# Shaping a minibinder against ribosome-binding factor A

The surface that this binder covers on bacterial ribosome-binding factor A runs from a helix near the target's N-terminus, across a set of strands and a loop, to a helix near its C-terminus. The binder is a helical miniprotein of 70 residues.

Target sequence: MERRKERLRELLKQEIANLILYHLKDPRLKEVVVTRIELSPDMKDMTVYYTTLTEGEEEKIQKALEQAKGFIRHQLMKSLDIKYVPNMRFKFDKELKQMERLWEKMS

Starting binder: MSETQRRIQRVLDIPLDPDATIEELEAELEEAMEELQSSEEARRDKRIRHQLRAAIRELQRELARRRAAQ

Predicted complex (target, then binder):
Amino acid sequence: MERRKERLRELLKQEIANLILYHLKDPRLKEVVVTRIELSPDMKDMTVYYTTLTEGEEEKIQKALEQAKGFIRHQLMKSLDIKYVPNMRFKFDKELKQMERLWEKMS
Amino acid sequence: MSETQRRIQRVLDIPLDPDATIEELEAELEEAMEELQSSEEARRDKRIRHQLRAAIRELQRELARRRAAQ
């Protein structure tokens, strides 16, 4: 059970990252790095955590991701040959970004 | 595929191996953290650096889960 959920989470992460980088033509989305996926306990909802390569673009990138949800969902159903994709929301990974800034200052 | 990218993939894969021991996960984590500090690719490529740090964080979380289950 738990291993099945973990495998699904990693598969979704890899496919979502691949779709965003290579299959969406919006140039703003080339800034996105998917960092983590969380699945709800019932696997009906997922949160896609991401960071960006440049600062100051977060609001535009968030809007572009929200606009792309339907396309991403459809492509996931096709590429993974599944009829159900958890409901998707995108959330900026503030923790990882703050750790990156701290690491840069210490370097 | 670069050495740092191969490290990222190993760090993502090892928690999925049911036969990997806690000691093996710890060794991979230590190597990944050293790579983060020493890799010229990670220093110069922000995407690679973010990917490696994110993989390290997920490995740390998996270690914590396995240690709590002992």
């Amino acid at each position: 059970m738990e291993r099945r959920k973990e495998r699904l989470r990693e598969l979704l992460k890899q496919e979502i990252a691949n779709l965003i980088l290579y299959h969406l033509k919006d140039p703003r989305l080339k800034e996105v790095v998917v960092t983590r996926i969380e699945l709800s306990p019932d696997m009906k909802d997922m949160t896609v955590y991401y960071t960006t390569l440049t600062e100051g673009e977060e609001e535009k990138i968030q809007k572009a991701l929200e606009q792309a949800k339907g396309f991403i969902r459809h492509q996931l159903m096709k590429s993974l040959d599944i009829k159900y994709v958890p409901n998707m929301r995108f959330k900026f990974d503030k923790e990882l970004k703050q750790m990156e800034r701290l690491w840069e200052k210490m370097s | 595929m670069s050495e740092t990218q191969r490290r990222i993939q190993r760090v993502l894969d090892i928690p999925l191996d049911p036969d990997a021991t806690i000691e093996e996960l710890e060794a991979e984590l230590e190597e990944a953290m050293e790579e983060l500090q020493s890799s010229e690719e990670a220093r110069r490529d922000k995407r690679i650096r973010h990917q490696l740090r994110a993989a390290i964080r997920e490995l740390q979380r998996e270690l914590a889960r396995r240690r709590a289950a002992q």

Every structure and effect described here comes from computational prediction, and none has been confirmed by experiment. Each round mutates the baseline, the best design so far, and is judged against it. The first baseline is the starting binder, whose placement on the target is uncertain.

## Helix 4 and the target's strands

Round 1 introduces His50Leu, and the design ranks far better, becoming the baseline. The new leucine, on binder helix 4, rests against target Val33 and Thr51 in the strands and target Glu100 in the C-terminal helix. The histidine has no reliable contacts for comparison, but an aliphatic side chain plausibly fits these carbon-rich surfaces better than a polar ring.

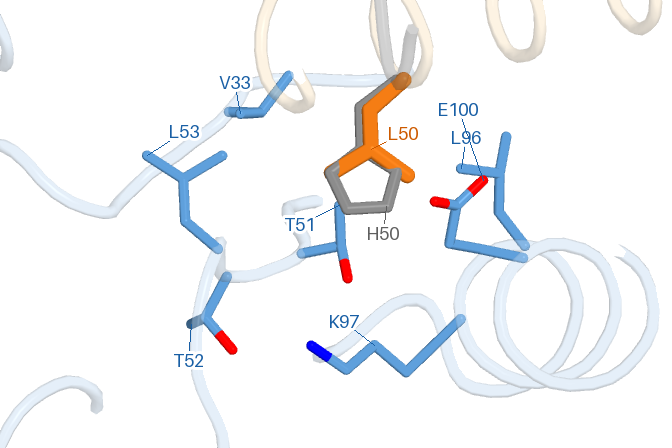
His50Leu is shown with the old side chain in gray, the new one in orange, and target residues including Val33, Thr51 and Glu100 in blue. Each close-up shows one of several predicted models, with close polar atoms joined by dashes; some don't hold up in repeat predictions, and the text doesn't count them.

In round 2, Leu12Phe/Arg49Asp is predicted to be deleterious and is discarded. On helix 1, Leu12 only grazes target Glu10 and Lys13, whereas phenylalanine leans on that lysine. On helix 4, Arg49 lies against target Trp103 and forms salt bridges with target Glu100 and Glu104, all of which aspartate gives up. Reversing a charge beside these acids is the likelier cause, although the two mutations are not tested separately.

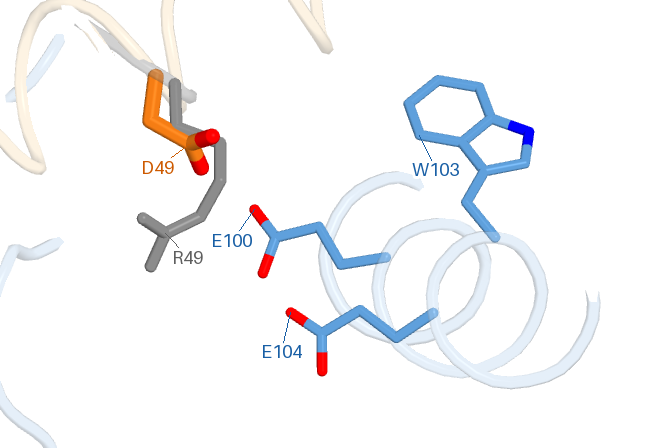
Arg49Asp is shown with target Glu100, Trp103 and Glu104.

Round 3 tests Leu50Ala, and predicted affinity decreases. Alanine merely brushes target Val33 and Leu53 and no longer reaches target Thr51 or Glu100. A methyl group appears too short to span the space between the strands and the helix, so Leu50 stays.

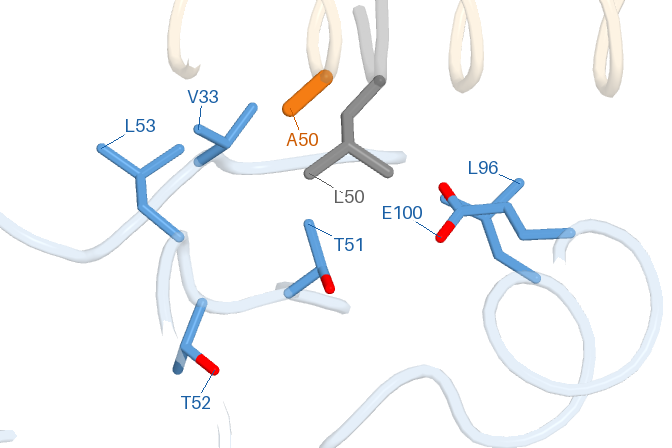
Leu50Ala is shown among target residues including Val33, Thr51, Leu53 and Glu100.

With Gln51Glu in round 4, the predicted effect is positive, and the mutation is kept. Either side chain at this helix 4 position makes only glancing contact with target Val33. Elsewhere, binder Arg47 loses its packing against target Leu53, while binder Glu62 and Arg66 approach like charges on the target. These contacts do not explain the gain.

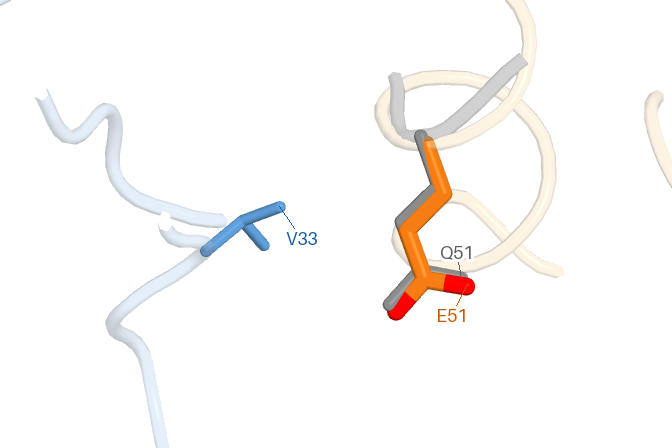
Gln51Glu is shown beside target Val33.

## The target's helices and loop

Round 5 brings Arg53Met, which ranks better and joins the baseline. The arginine, on helix 4, touches target Leu96 and Trp103 and pairs with target Glu100. Methionine gives up the salt bridge and lies against target Glu100 and Trp103. Binder Leu36, on helix 2, also gains packing and a backbone hydrogen bond with that tryptophan. This face of the target helix seems to favor nonpolar contact over an ion pair.

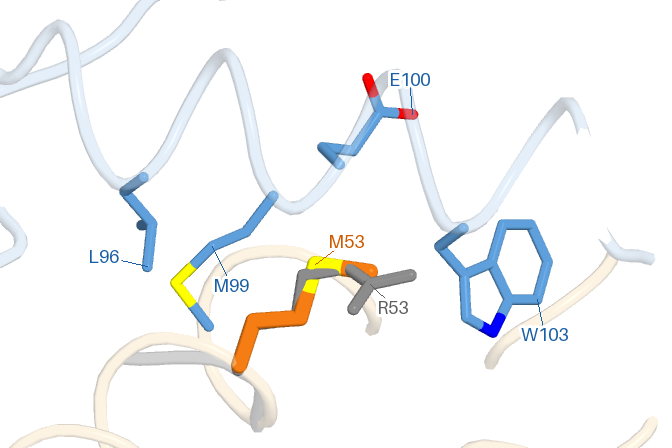
Arg53Met is shown with target Leu96, Met99, Glu100 and Trp103.

Round 6 combines Pro15Trp/Leu36Ile/Lys46Ile/Glu58Trp, and predicted affinity decreases sharply, so none is retained. Trp15 reaches target Lys13, and Ile36 preserves the leucine's contacts. On helix 4, however, Ile46 cannot make the hydrogen bond that lysine donates to the backbone of target Leu53 in the loop, and Trp58 abandons the glutamate's salt bridge with target Arg36. Losing these polar links may be responsible, but no single mutation can be blamed.

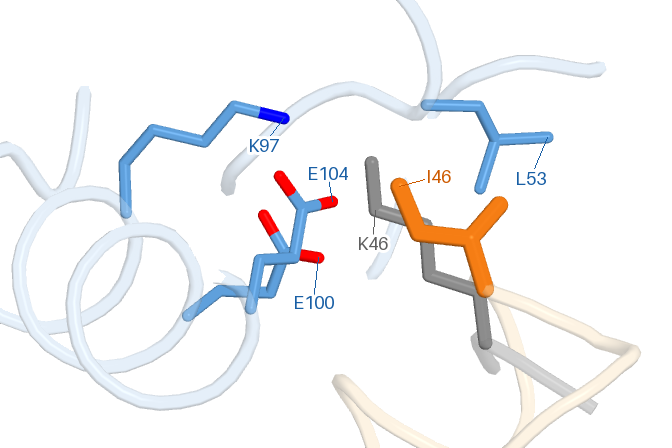
Lys46Ile is shown with target Leu53, Lys97, Glu100 and Glu104.

Pro15Ile, in round 7, is predicted to be neutral, and the baseline is unchanged. The helix 1 proline skims target Arg3, and isoleucine finds no lasting partner, so little interface is won or lost.

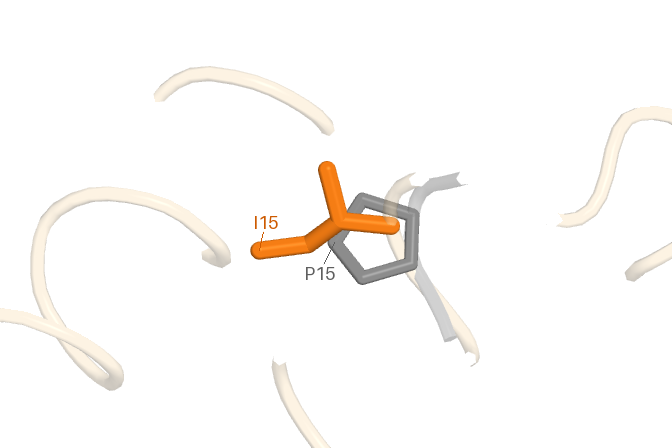
Pro15Ile is shown with no target residue near enough to draw.

In round 8, Arg47Ala/Ala54Val ranks worse and is set aside. Arg47, on helix 4, lies across target Leu21, Val33 and Leu53 while hydrogen bonding to the backbone of target Lys30 and Val32. Alanine does none of this, whereas Val54 keeps its predecessor's contacts with target Thr35 and Leu96. The binder shifts, and its Leu50 parts from target Val33. Arg47 probably acts as an anchor, though the added bulk of valine could also contribute to the shift.

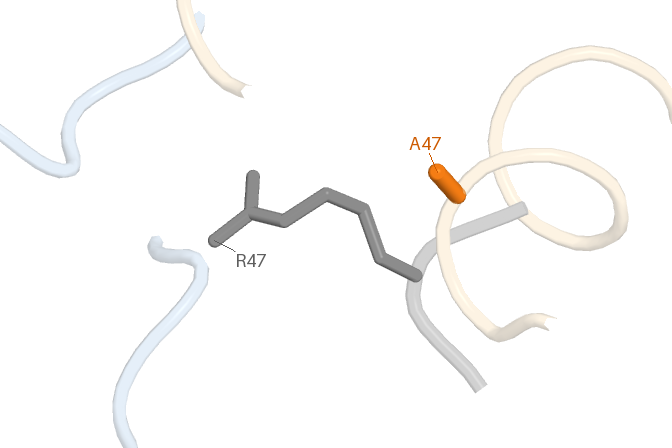
Arg47Ala is shown with the old binder laid onto the new pose and no target residue near enough to draw.

## Helices 1 and 2 of the binder

Round 9 makes Leu12Ile/Gln37Met, and predicted affinity increases, so both carry forward. Ile12 settles against target Glu10, which the leucine scarcely meets. On helix 2, Gln37 has no stable partner, but methionine reaches target Trp103 and Met106. Binder Met53 also gains contact with target Leu96. Broader packing is a reasonable explanation, with the share of each mutation unknown.

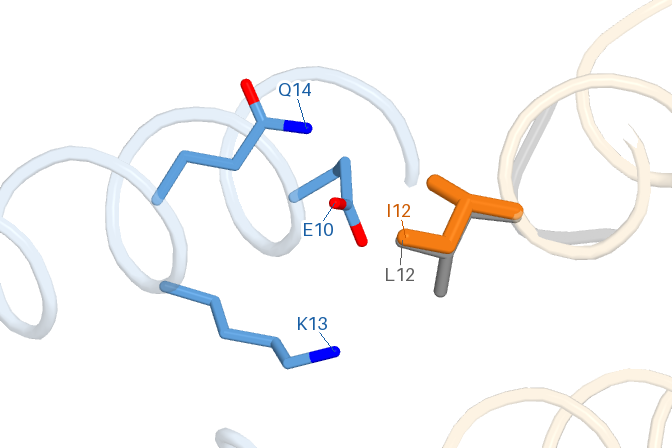
Leu12Ile is shown with target Glu10, Lys13 and Gln14.

Met33Leu ranks about the same in round 10 and is not adopted. Neither side chain at this helix 2 position consistently meets the target, which fits the lack of change.

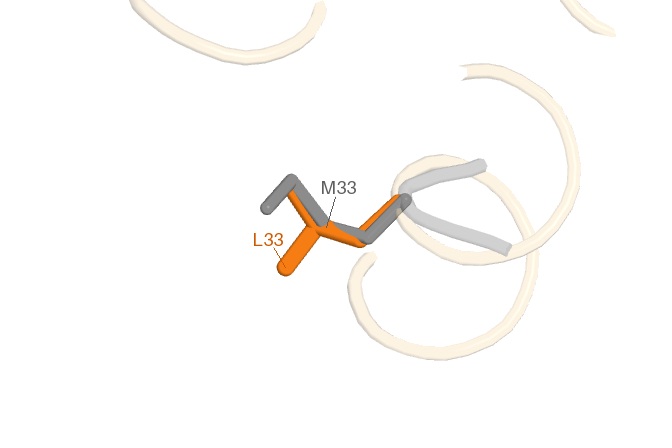
Met33Leu is shown without target residues, as none lies close enough.

## The target's C-terminal helix and its surroundings

For Met53Lys in round 11, the predicted effect is strongly negative. In the baseline, Met53 sits among target Leu96, Met99, Glu100 and Trp103. Lysine keeps the latter two and adds a salt bridge to the glutamate, but loses target Leu96 and Met99. Binder Ile12 and Leu16 also lose packing on the N-terminal helix. As with the original arginine, an ion pair apparently fails to repay the cost of placing a charge on a largely hydrophobic patch. Methionine stays.

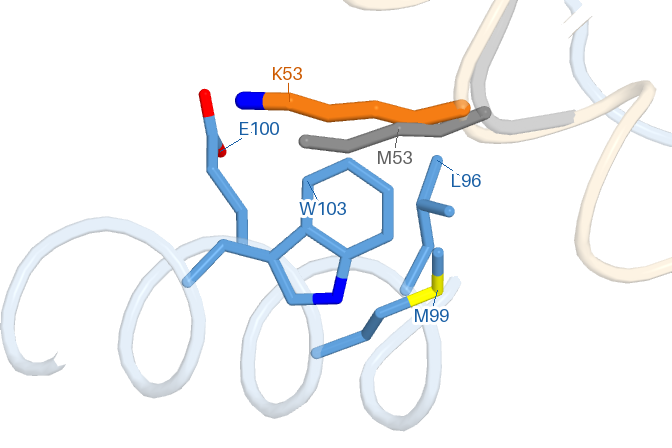
Met53Lys is shown with target Leu96, Met99, Glu100 and Trp103.

Round 12 tries Met53Tyr, which ranks far worse and is also rejected. Tyrosine touches the same target residues as methionine, yet binder Leu36 loses its hydrogen bond to target Trp103, and binder Ile12 and Leu16 lose target Glu10 and Glu6, respectively. The rigid ring may unsettle the binder where a flexible methionine adapts. Having the same neighbors does not guarantee the same fit.

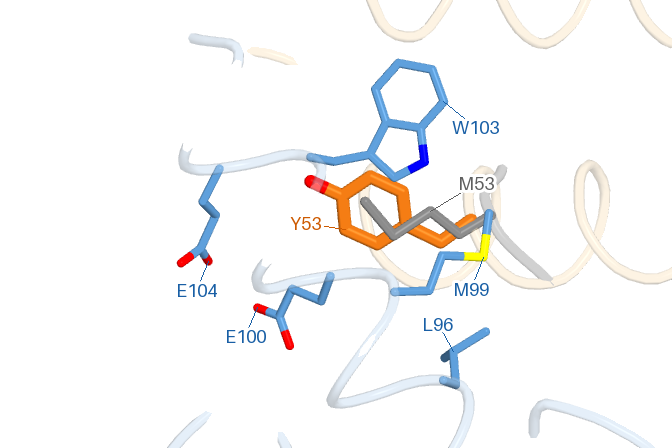
Met53Tyr is shown with target Leu96, Met99, Glu100, Trp103 and Glu104.

In round 13, Thr4Val/Pro15Ile/Arg57Leu/Glu62Met is predicted to be beneficial, and all four enter the baseline. Val4 and Ile15 make no persistent target contact. On helix 4, Leu57 gives up the arginine's salt bridges with target Asp93 and Glu95, but still covers target Leu96 and Met99 and now lies against that glutamate. Met62 removes a negative charge near target Glu6, which gains a salt bridge with binder Arg65. Binder Ile56 also picks up target Met99. Better nonpolar packing and relief of repulsion are both plausible causes, and this round cannot separate them.

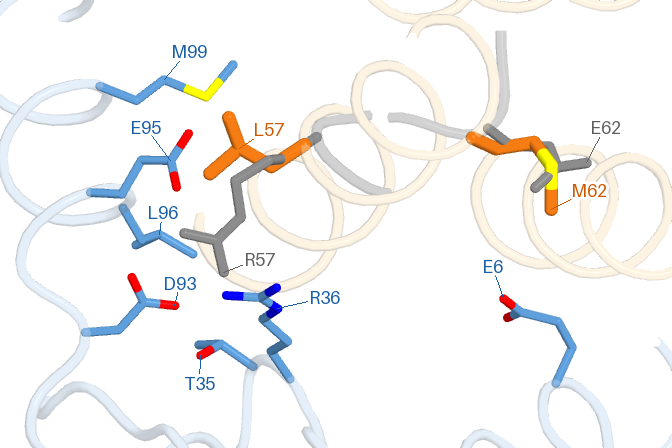
Arg57Leu/Glu62Met is shown with target residues including Glu6, Asp93, Glu95, Leu96 and Met99.

## Along binder helices 4 and 2

Arg65Gly leaves predicted affinity about the same in round 14, and the baseline keeps its arginine. Near the end of helix 4, Arg65 pairs with target Glu6 but also sits close to the positive charge of target Arg9. Glycine removes both interactions, so the lost attraction and repulsion may roughly cancel.

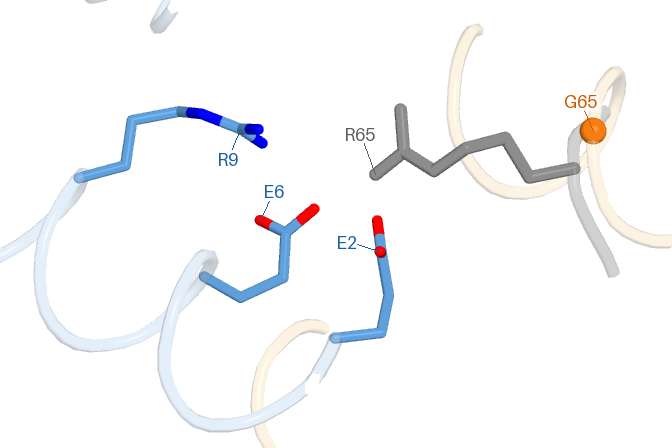
Arg65Gly is shown with target Glu2, Glu6 and Arg9.

Round 15 substitutes Leu50Lys, with a neutral predicted effect, so leucine remains. Lysine retains the contacts with target Val33, Thr51 and Glu100 and adds target Leu53 and Leu96. It also hydrogen bonds to the backbone of target Thr52 and forms a salt bridge with target Glu100, while binder Lys46 loses its own bridge to that residue. The lysine's hydrocarbon stem probably stands in for leucine, and polar partners for its tip may offset the cost of enclosing a charge.

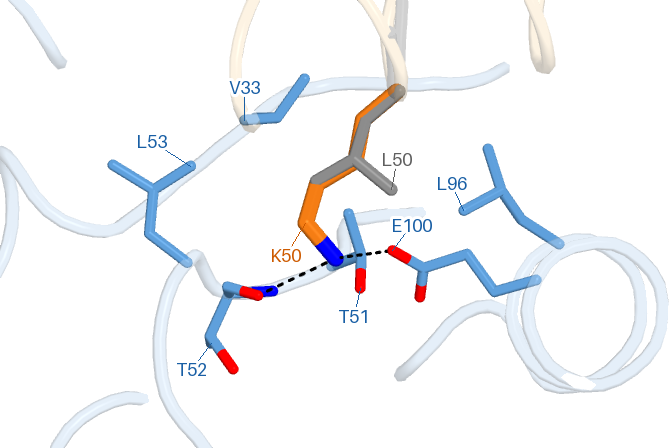
Leu50Lys is shown with target Val33, Thr51, Thr52, Leu53, Leu96 and Glu100.

In round 16, Met37Leu ranks about level with the baseline and is not kept. Leucine holds on to target Met106 but not target Trp103, suggesting that the tryptophan contact is dispensable at this helix 2 position.

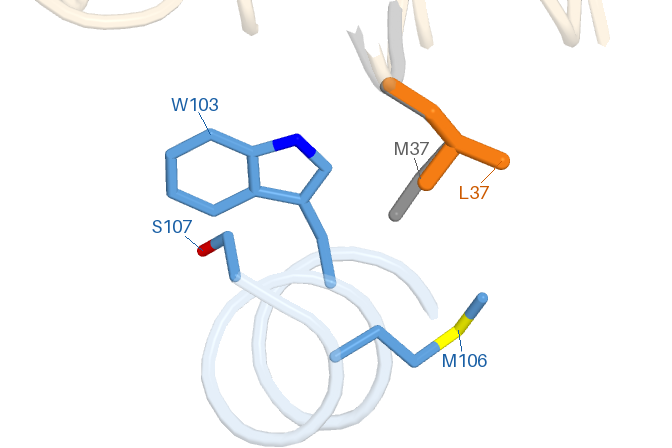
Met37Leu is shown with target Trp103, Met106 and Ser107.

## The whole interface

The best design is the baseline from round 13, carrying Thr4Val/Leu12Ile/Pro15Ile/Gln37Met/His50Leu/Gln51Glu/Arg53Met/Arg57Leu/Glu62Met. It ranks far better than the start, and its interface is predicted with confidence.

Final binder: MSEVQRRIQRVIDIILDPDATIEELEAELEEAMEELMSSEEARRDKRIRLELMAAILELQRMLARRRAAQ

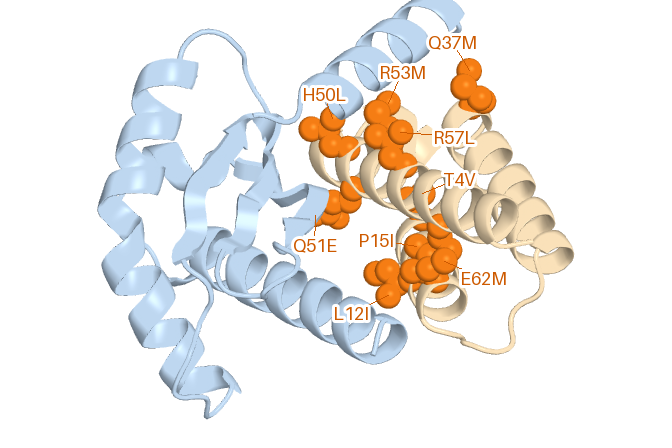
The final complex is shown with the target in pale blue, the binder in pale orange, and side chains that differ from the start as orange spheres.

The predictions favor a binder whose helix 4 presents aliphatic side chains to the target's strands and C-terminal helix. The clearest evidence concerns binder positions 50 and 53. Position 50 does best with a hydrocarbon chain long enough to reach target Val33, Thr51 and Glu100, as leucine or lysine provides. Position 53 prefers flexible, uncharged methionine against target Leu96, Met99 and Trp103.

Combined mutations give less direct support for the surrounding binder positions. They favor Leu57 on the same hydrophobic face, Met37 toward target Met106 (where leucine serves about as well), Ile12 against target Glu10, and an uncharged residue 62 near target Glu6. They also favor retaining Lys46 and Arg47, which hydrogen bond to the target's backbone, and Arg49 beside target Trp103.

The predictions disfavor histidine or alanine at binder position 50 and a positive charge or tyrosine at 53. More tentatively, they argue against an acid at 49 and against stripping the hydrogen-bond donors from 46 and 47.